Interviewer: The target is an outer membrane efflux protein from Psychrobacter.

Target sequence: MASSNAQIRQADLSEIEVSDNLLLLVEKNWHDVNNAQSRYQALQSNVDLAAEVLRLRRLGLQEGVNTTVDVVQAQTQSLKARTEQAQAANDYVQSLAALMQSCGTPLAFNAYLNAADIQLPTLYTE

Starting binder: SEIAKSMLRILKKLQDEAEDEAEELLDVAKGGGDDDDDDVEDEIEEILDLIQQLKTTEEFLESQ

Modelled complex:
Amino acid sequence: MASSNAQIRQADLSEIEVSDNLLLLVEKNWHDVNNAQSRYQALQSNVDLAAEVLRLRRLGLQEGVNTTVDVVQAQTQSLKARTEQAQAANDYVQSLAALMQSCGTPLAFNAYLNAADIQLPTLYTE
Amino acid sequence: SEIAKSMLRILKKLQDEAEDEAEELLDVAKGGGDDDDDDVEDEIEEILDLIQQLKTTEEFLESQ
């Protein structure tokens, strides 16, 4: 009996559900890119601070107020900060690749543009 | 993809430099202070673990 209308509505609902899942994937990748970029930028102040502390510890070693252990500790903190920033950069590249893959799928790209007033990431400006 | 290639090149350089520096620091920490509970040695080993995670992620990205 009501099979033709139900079949049309079921096909429409299935197509909407697929589009919603693809949109959620694109939005997740977009947020991951932005979060990694923000973390990378935020870690720069930690990198700068650790480098300044290391410089001061080395000066203190020359002046006899710091020990070699103090310098090694400061250099370890500098390296840790730089390594954590490299991790954020790695997350950025991984998230960017995932975003490009999700945006490169025609269905996901069209769903993203049609369902949201979202500007494309600035990563395409170069 | 050119942006991704440039970023991978930067990441590979950072990984190599960080690994070399971490190994030098570990040698200094072991040679200069021989304390089994030395927090500096533990922290350097954590940094080396982070570098290994970065290498694994780089290999994954290159395989795509």

Designer: Every structure and binding effect here is a computational prediction, not a measurement.

Interviewer: Binder E43 touches target T76, hydrogen-bonds to Q77 and forms a salt bridge with K80; binder L61 touches target Q94. After E43I+L61Y, how well does it bind?

Designer: Probably far less well, with no reliable pose. Isoleucine cannot make glutamate's polar bonds, though the bulkier tyrosine could also be responsible.

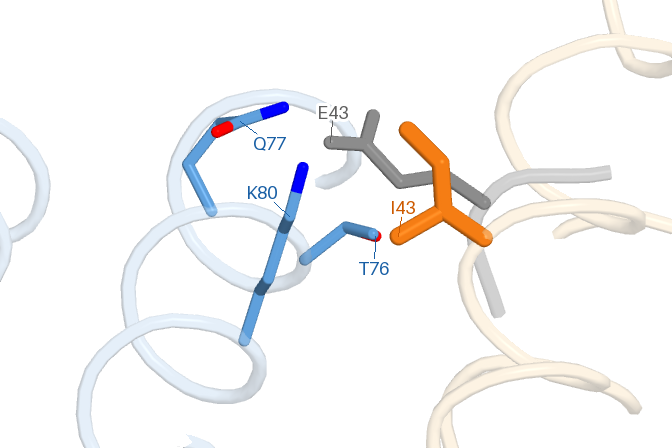
E43I beside target T76, Q77 and K80, with the old side chain gray, the new one orange and target residues blue. Dashes in these pictures mark polar contacts in a single prediction; a bond that most other predictions lack is treated as absent in the text.

Interviewer: Binder L54 rests against target A86, Q87 and N90. If E43L+L54I were the only difference, would binding remain the same?

Designer: No, predicted binding drops sharply, and no convincing complex forms. Losing the glutamate is again a suspect, but neither substitution is isolated.

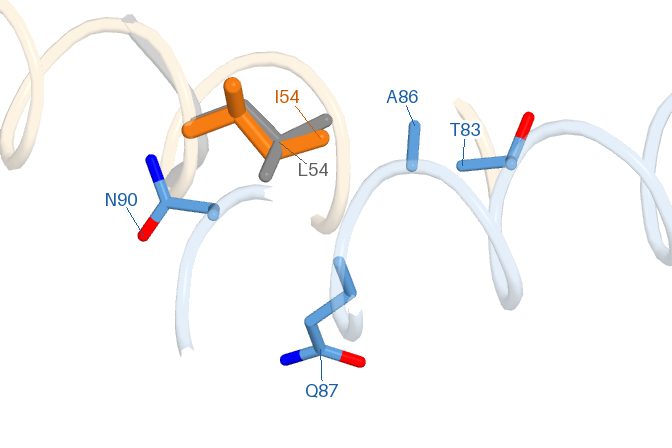
L54I beside target A86, Q87 and N90.

Interviewer: Binder S1 grazes target M100, while binder L11 packs against target A89, N90 and V93. Does S1N+L11K improve or worsen binding?

Designer: It worsens predicted binding greatly, leaving the pose uncertain. Lysine probably brings an unpaired charge onto a largely nonpolar patch.

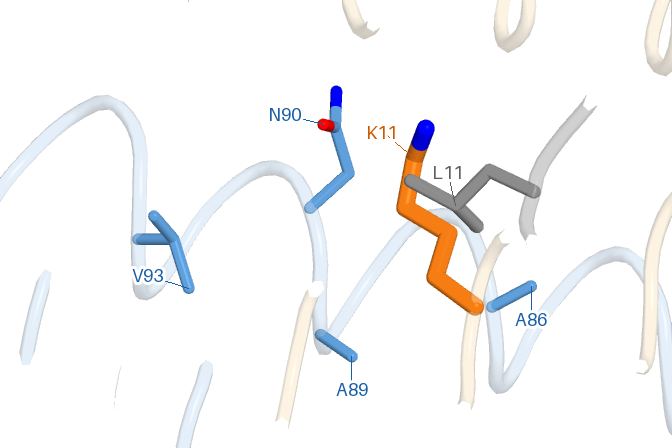
L11K beside target A89, N90 and V93.

Interviewer: Back to the binder's bonded glutamate and the leucine by target Q87. True or false: E43D+L54F changes binding very little.

Designer: False; modelled binding deteriorates. Binder D43 keeps the hydrogen bond to target Q77 but loses K80, perhaps being too short. Binder F54 trades target N90 for T83.

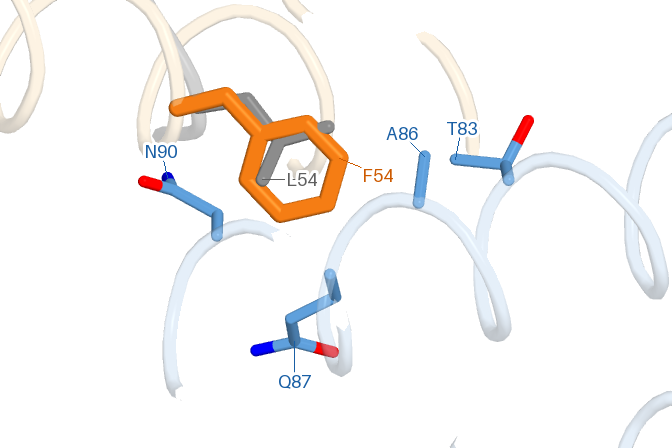
L54F beside target T83, A86, Q87 and N90.

Interviewer: Binder L14 has no steady contact, and binder I47 touches target L79, K80 and T83. Would L14F+I47M lose grip?

Designer: Yes, its predicted grip loosens. Binder F14 reaches target R82, T83 and A86, while binder M47 exchanges target T83 for T76. Contacts elsewhere rearrange, so the added bulk may disturb the fit.

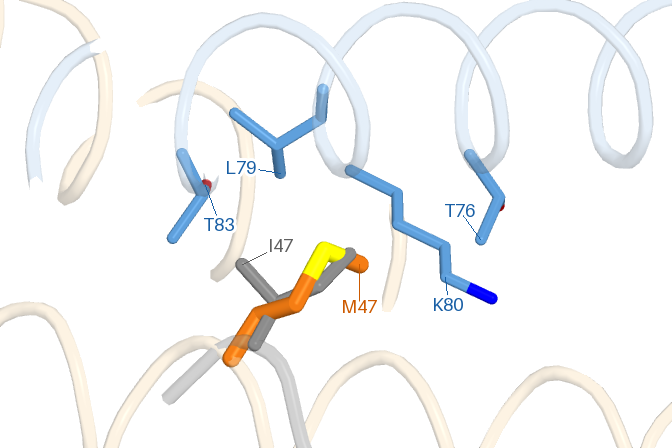
I47M beside target T76, L79, K80 and T83.

Interviewer: Binder V40 touches target Q73, and binder L61 touches target Q94. What is your estimate for V40K+L61E?

Designer: It weakens binding severely, by this estimate, with no dependable pose. Charging these nonpolar contacts may make them harder to bury.

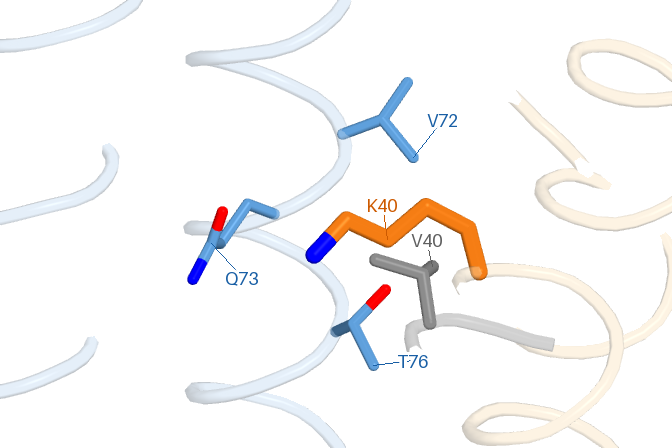
V40K beside target V72, Q73 and T76.

Interviewer: Neither E17 nor E46 of the binder contacts the target steadily. How well does E17D+E46R bind?

Designer: Probably far better, and this mutant becomes the parent sequence. The pose shifts: binder I3 gains target F109 and binder L14 gains target A89, while some other packing disappears. Binder D17 still has no steady partner, and binder R46 lies near the similarly charged target K80, so these contacts don't explain the gain.

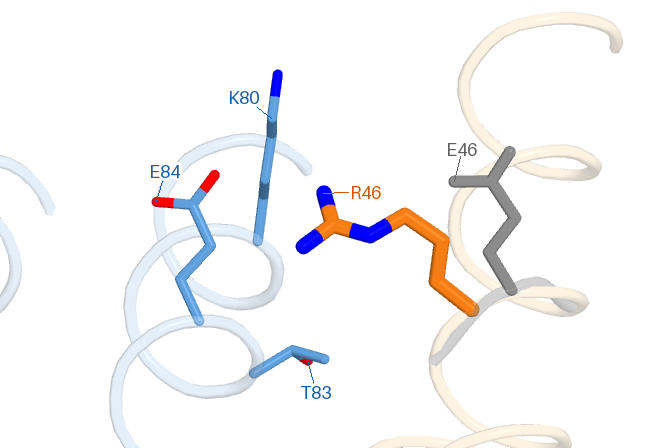
E46R beside target K80, T83 and E84, with the old binder laid onto the new pose.

Interviewer: Binder L11 now touches target V93, and binder V28 touches target V72. With L11F+V28L, would binding remain the same?

Designer: No, it is predicted to fall steeply. Binder L28 keeps its partner and F11 adds target N90 and L120, but the pose shifts and binder L14 loses target A86 and A89. The ring may displace useful packing.

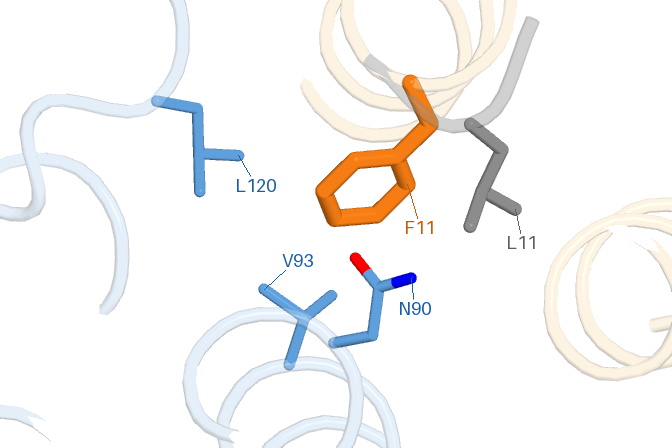
L11F beside target N90, V93 and L120.

Interviewer: Binder G31 has no steady contact, and binder L54 touches target N90. Does G31K+L54I improve or worsen binding?

Designer: It improves predicted binding, giving a new parent sequence. Binder I54 keeps target N90, and binder L14 now reaches it too. K31 finds no steady partner, but replacing glycine could stabilize the binder's first helix. L54I earlier accompanied a loss, with a different companion and parent, so its own contribution is unclear.

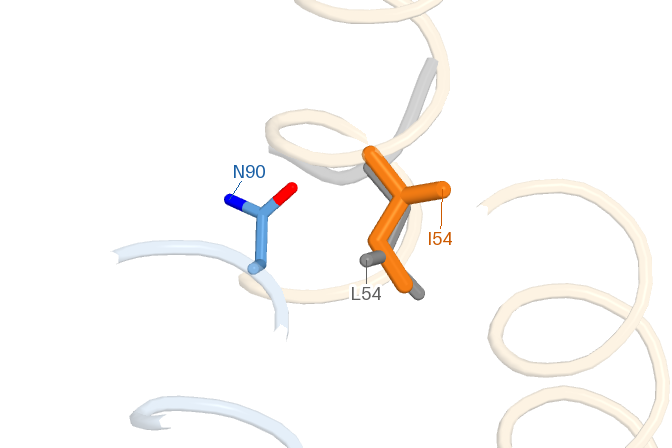
L54I beside target N90.

Interviewer: Binder I3 leans on target M100, and binder I54 on target N90. True or false: I3L+I54V changes little.

Designer: False; computed binding deteriorates badly, and the pose becomes unreliable. Valine's shorter reach or leucine's different branching might spoil a close fit.

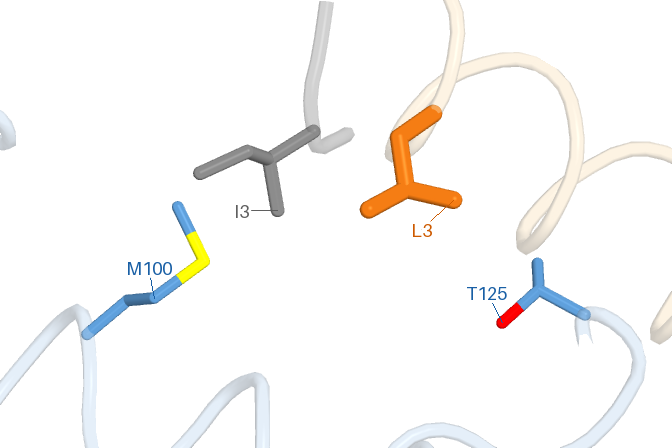
I3L beside target M100 and T125, with the mutant laid onto the earlier design's pose.

Interviewer: Binder E43 now packs against target K80, and binder I47 against target T83. Would E43M+I47K lose grip?

Designer: Yes, the modelled grip loosens. Binder M43 touches target T76, L79 and K80. Binder K47 hydrogen-bonds to target T83, but binder E21 loses its bond there. Removing an acid and adding a base near target K80 and R82 may be unfavorable.

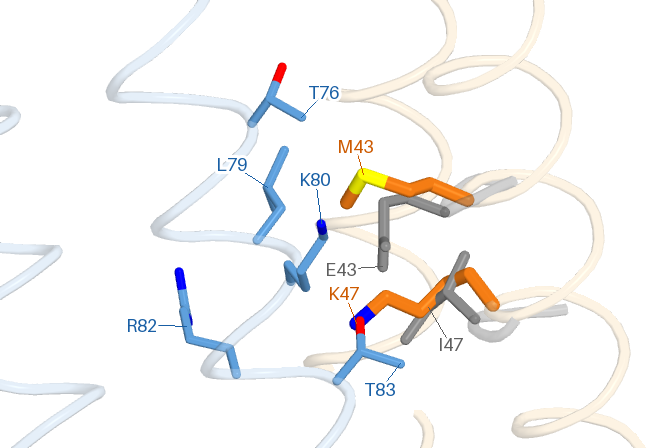
E43M+I47K beside target T76, L79, K80, R82 and T83.

Interviewer: In this parent, binder R46 sits near target K80 and forms a salt bridge with E84; binder Q53 hydrogen-bonds to target Q87. Does R46F+Q53N strengthen, weaken or preserve binding?

Designer: It weakens it greatly, by this estimate. Binder F46 packs against target T83 and E84, while binder N53 only brushes target N90 and Q94. The new packing apparently cannot replace the polar bonds.

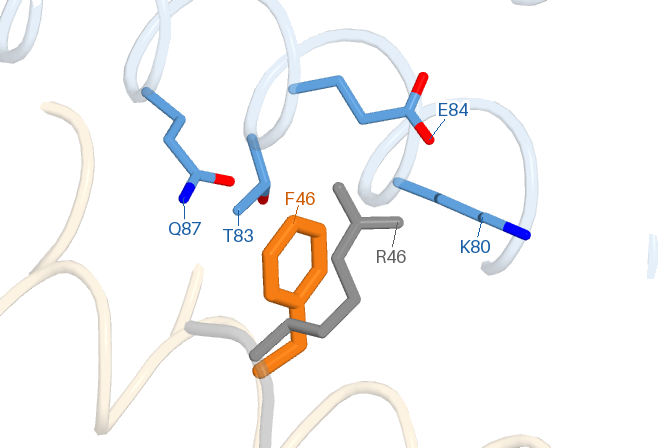
R46F beside target K80, T83, E84 and Q87.

Interviewer: Binder I3 touches target M100, and binder L50 sits on target A86 and Q87. How well does I3M+L50F bind?

Designer: Probably much less well. Binder M3 adds target F109 and L120. Binder F50 extends to target N90, which binder I54 loses, suggesting that the ring crowds its neighbor.

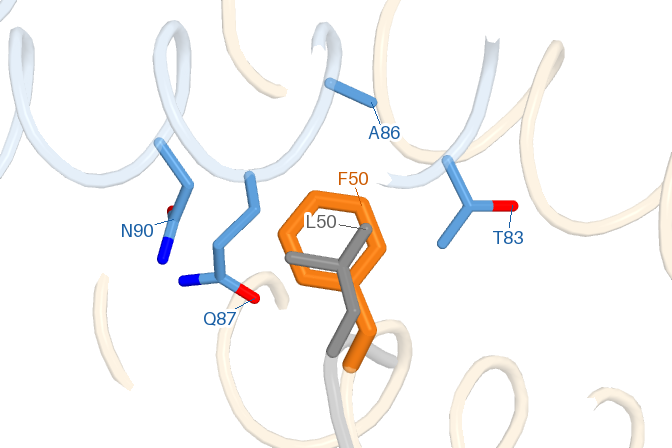
L50F beside target A86, Q87 and N90.

Interviewer: Binder V40 just grazes target T76, while binder F60 lies against target A97 and Q101. With V40A+F60R, would binding remain the same?

Designer: No, a large decrease is predicted. The binder takes a different pose, with neither new residue in steady contact. The aromatic ring may have anchored that end.

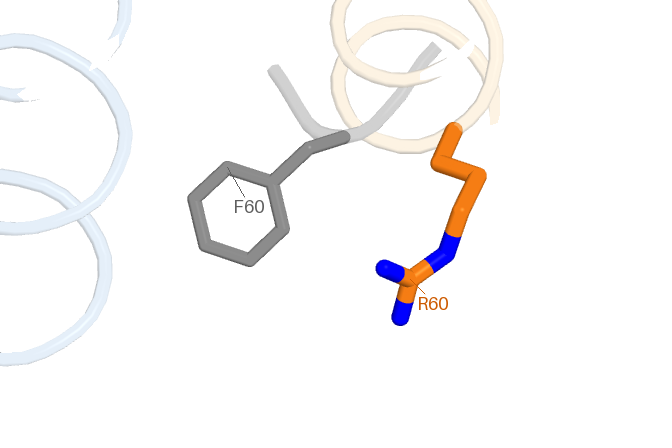
F60R, with the old binder laid onto the new pose and no target residue close enough to draw.

Interviewer: Binder E43 touches target K80, and binder L50 touches target A86 and Q87. Does E43N+L50V improve or worsen binding?

Designer: It worsens predicted binding drastically, with no trustworthy pose. Asparagine removes the charge, and valine may underfill leucine's space. Every replacement of binder E43 has accompanied a loss, though always alongside another substitution.

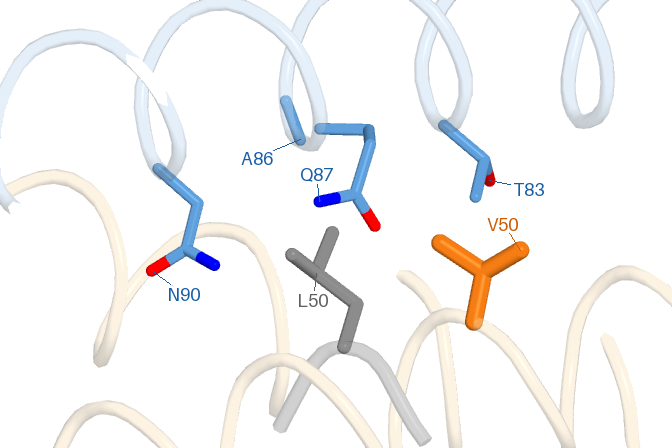
L50V beside target T83, A86, Q87 and N90.

Interviewer: Binder I10 touches target Y124. Binder E21 packs against target L79 and R82 and hydrogen-bonds to T83. True or false: I10A+E21D changes little.

Designer: False; modelled binding improves, and this becomes the parent sequence. Binder A10 still touches target Y124. Binder D21 keeps target L79 and forms a salt bridge with R82, while binder E24 gives up that bridge and hydrogen-bonds to target Q75. The shorter acid may arrange these partners better, though alanine could contribute.

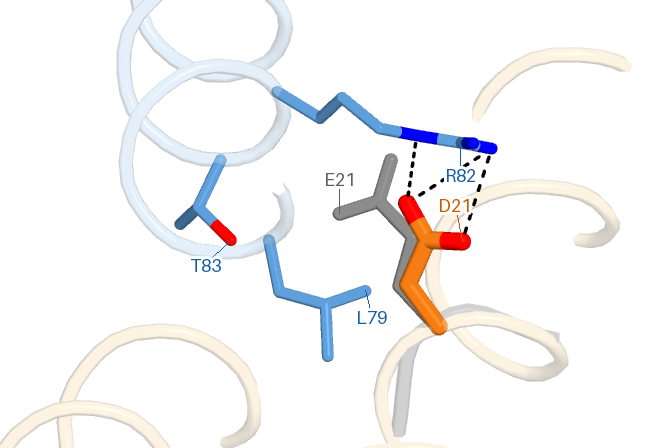
E21D beside target L79, R82 and T83.

Interviewer: Binder Q53 hydrogen-bonds to target Q87, and binder Q64 skims target Q101. Would Q53E+Q64L lose grip?

Designer: No, its predicted grip stays about the same, so the parent sequence stands. Binder E53 keeps the bond but sits near the negative target D91, while binder L64 packs against target A97 and Q101. Repulsion and packing may cancel.

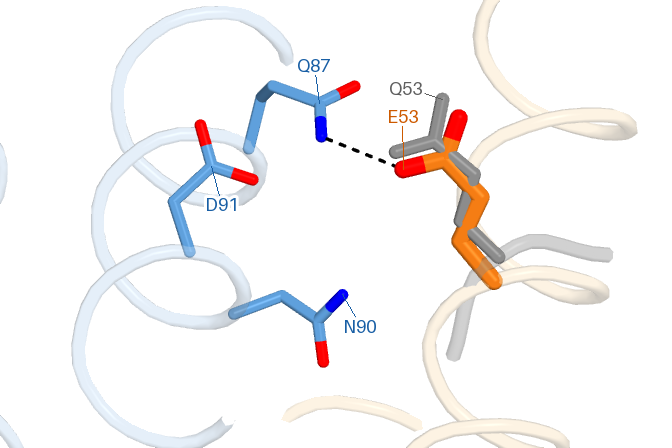
Q53E beside target Q87, N90 and D91.

Interviewer: Which design comes out best, and what does this target want?

Designer: The best carries I10A+E17D+E21D+G31K+E46R+L54I. It has a confidently modelled interface and is predicted to bind far better than the start.

Final sequence: SEIAKSMLRALKKLQDDAEDDAEELLDVAKKGGDDDDDDVEDEIERILDLIQQIKTTEEFLESQ

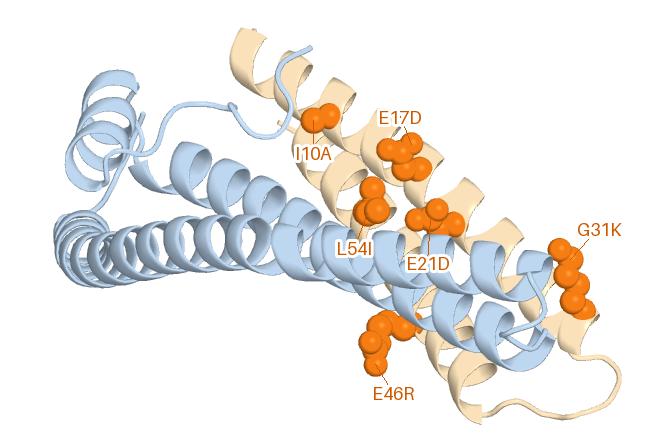
The final complex, with the target pale blue, the binder pale orange and side chains that differ from the start as orange spheres.

Designer: The predictions favor two helices laying well-fitted nonpolar side chains along the target's helical face. On the first, binder I3, M7, L11 and L14 cover the target stretch from A86 to M100. On the second, binder I47, L50 and I54 meet target T83, A86, Q87 and N90, with aromatic binder F60 against target A97 and Q101.

They also favor binder acids at 21 and 43, facing target R82 and K80, arginine at binder 46, and hydrogen bonds from binder E24, Q53 and T57 to target Q75, Q87 and N90.

They disfavor charges at nonpolar contacts, aromatic rings at binder 11, 14, 50 or 54, and shrinking binder 50 or 54 to valine, although the paired substitutions leave each individual effect uncertain. Extra contacts alone do not reliably improve predicted binding.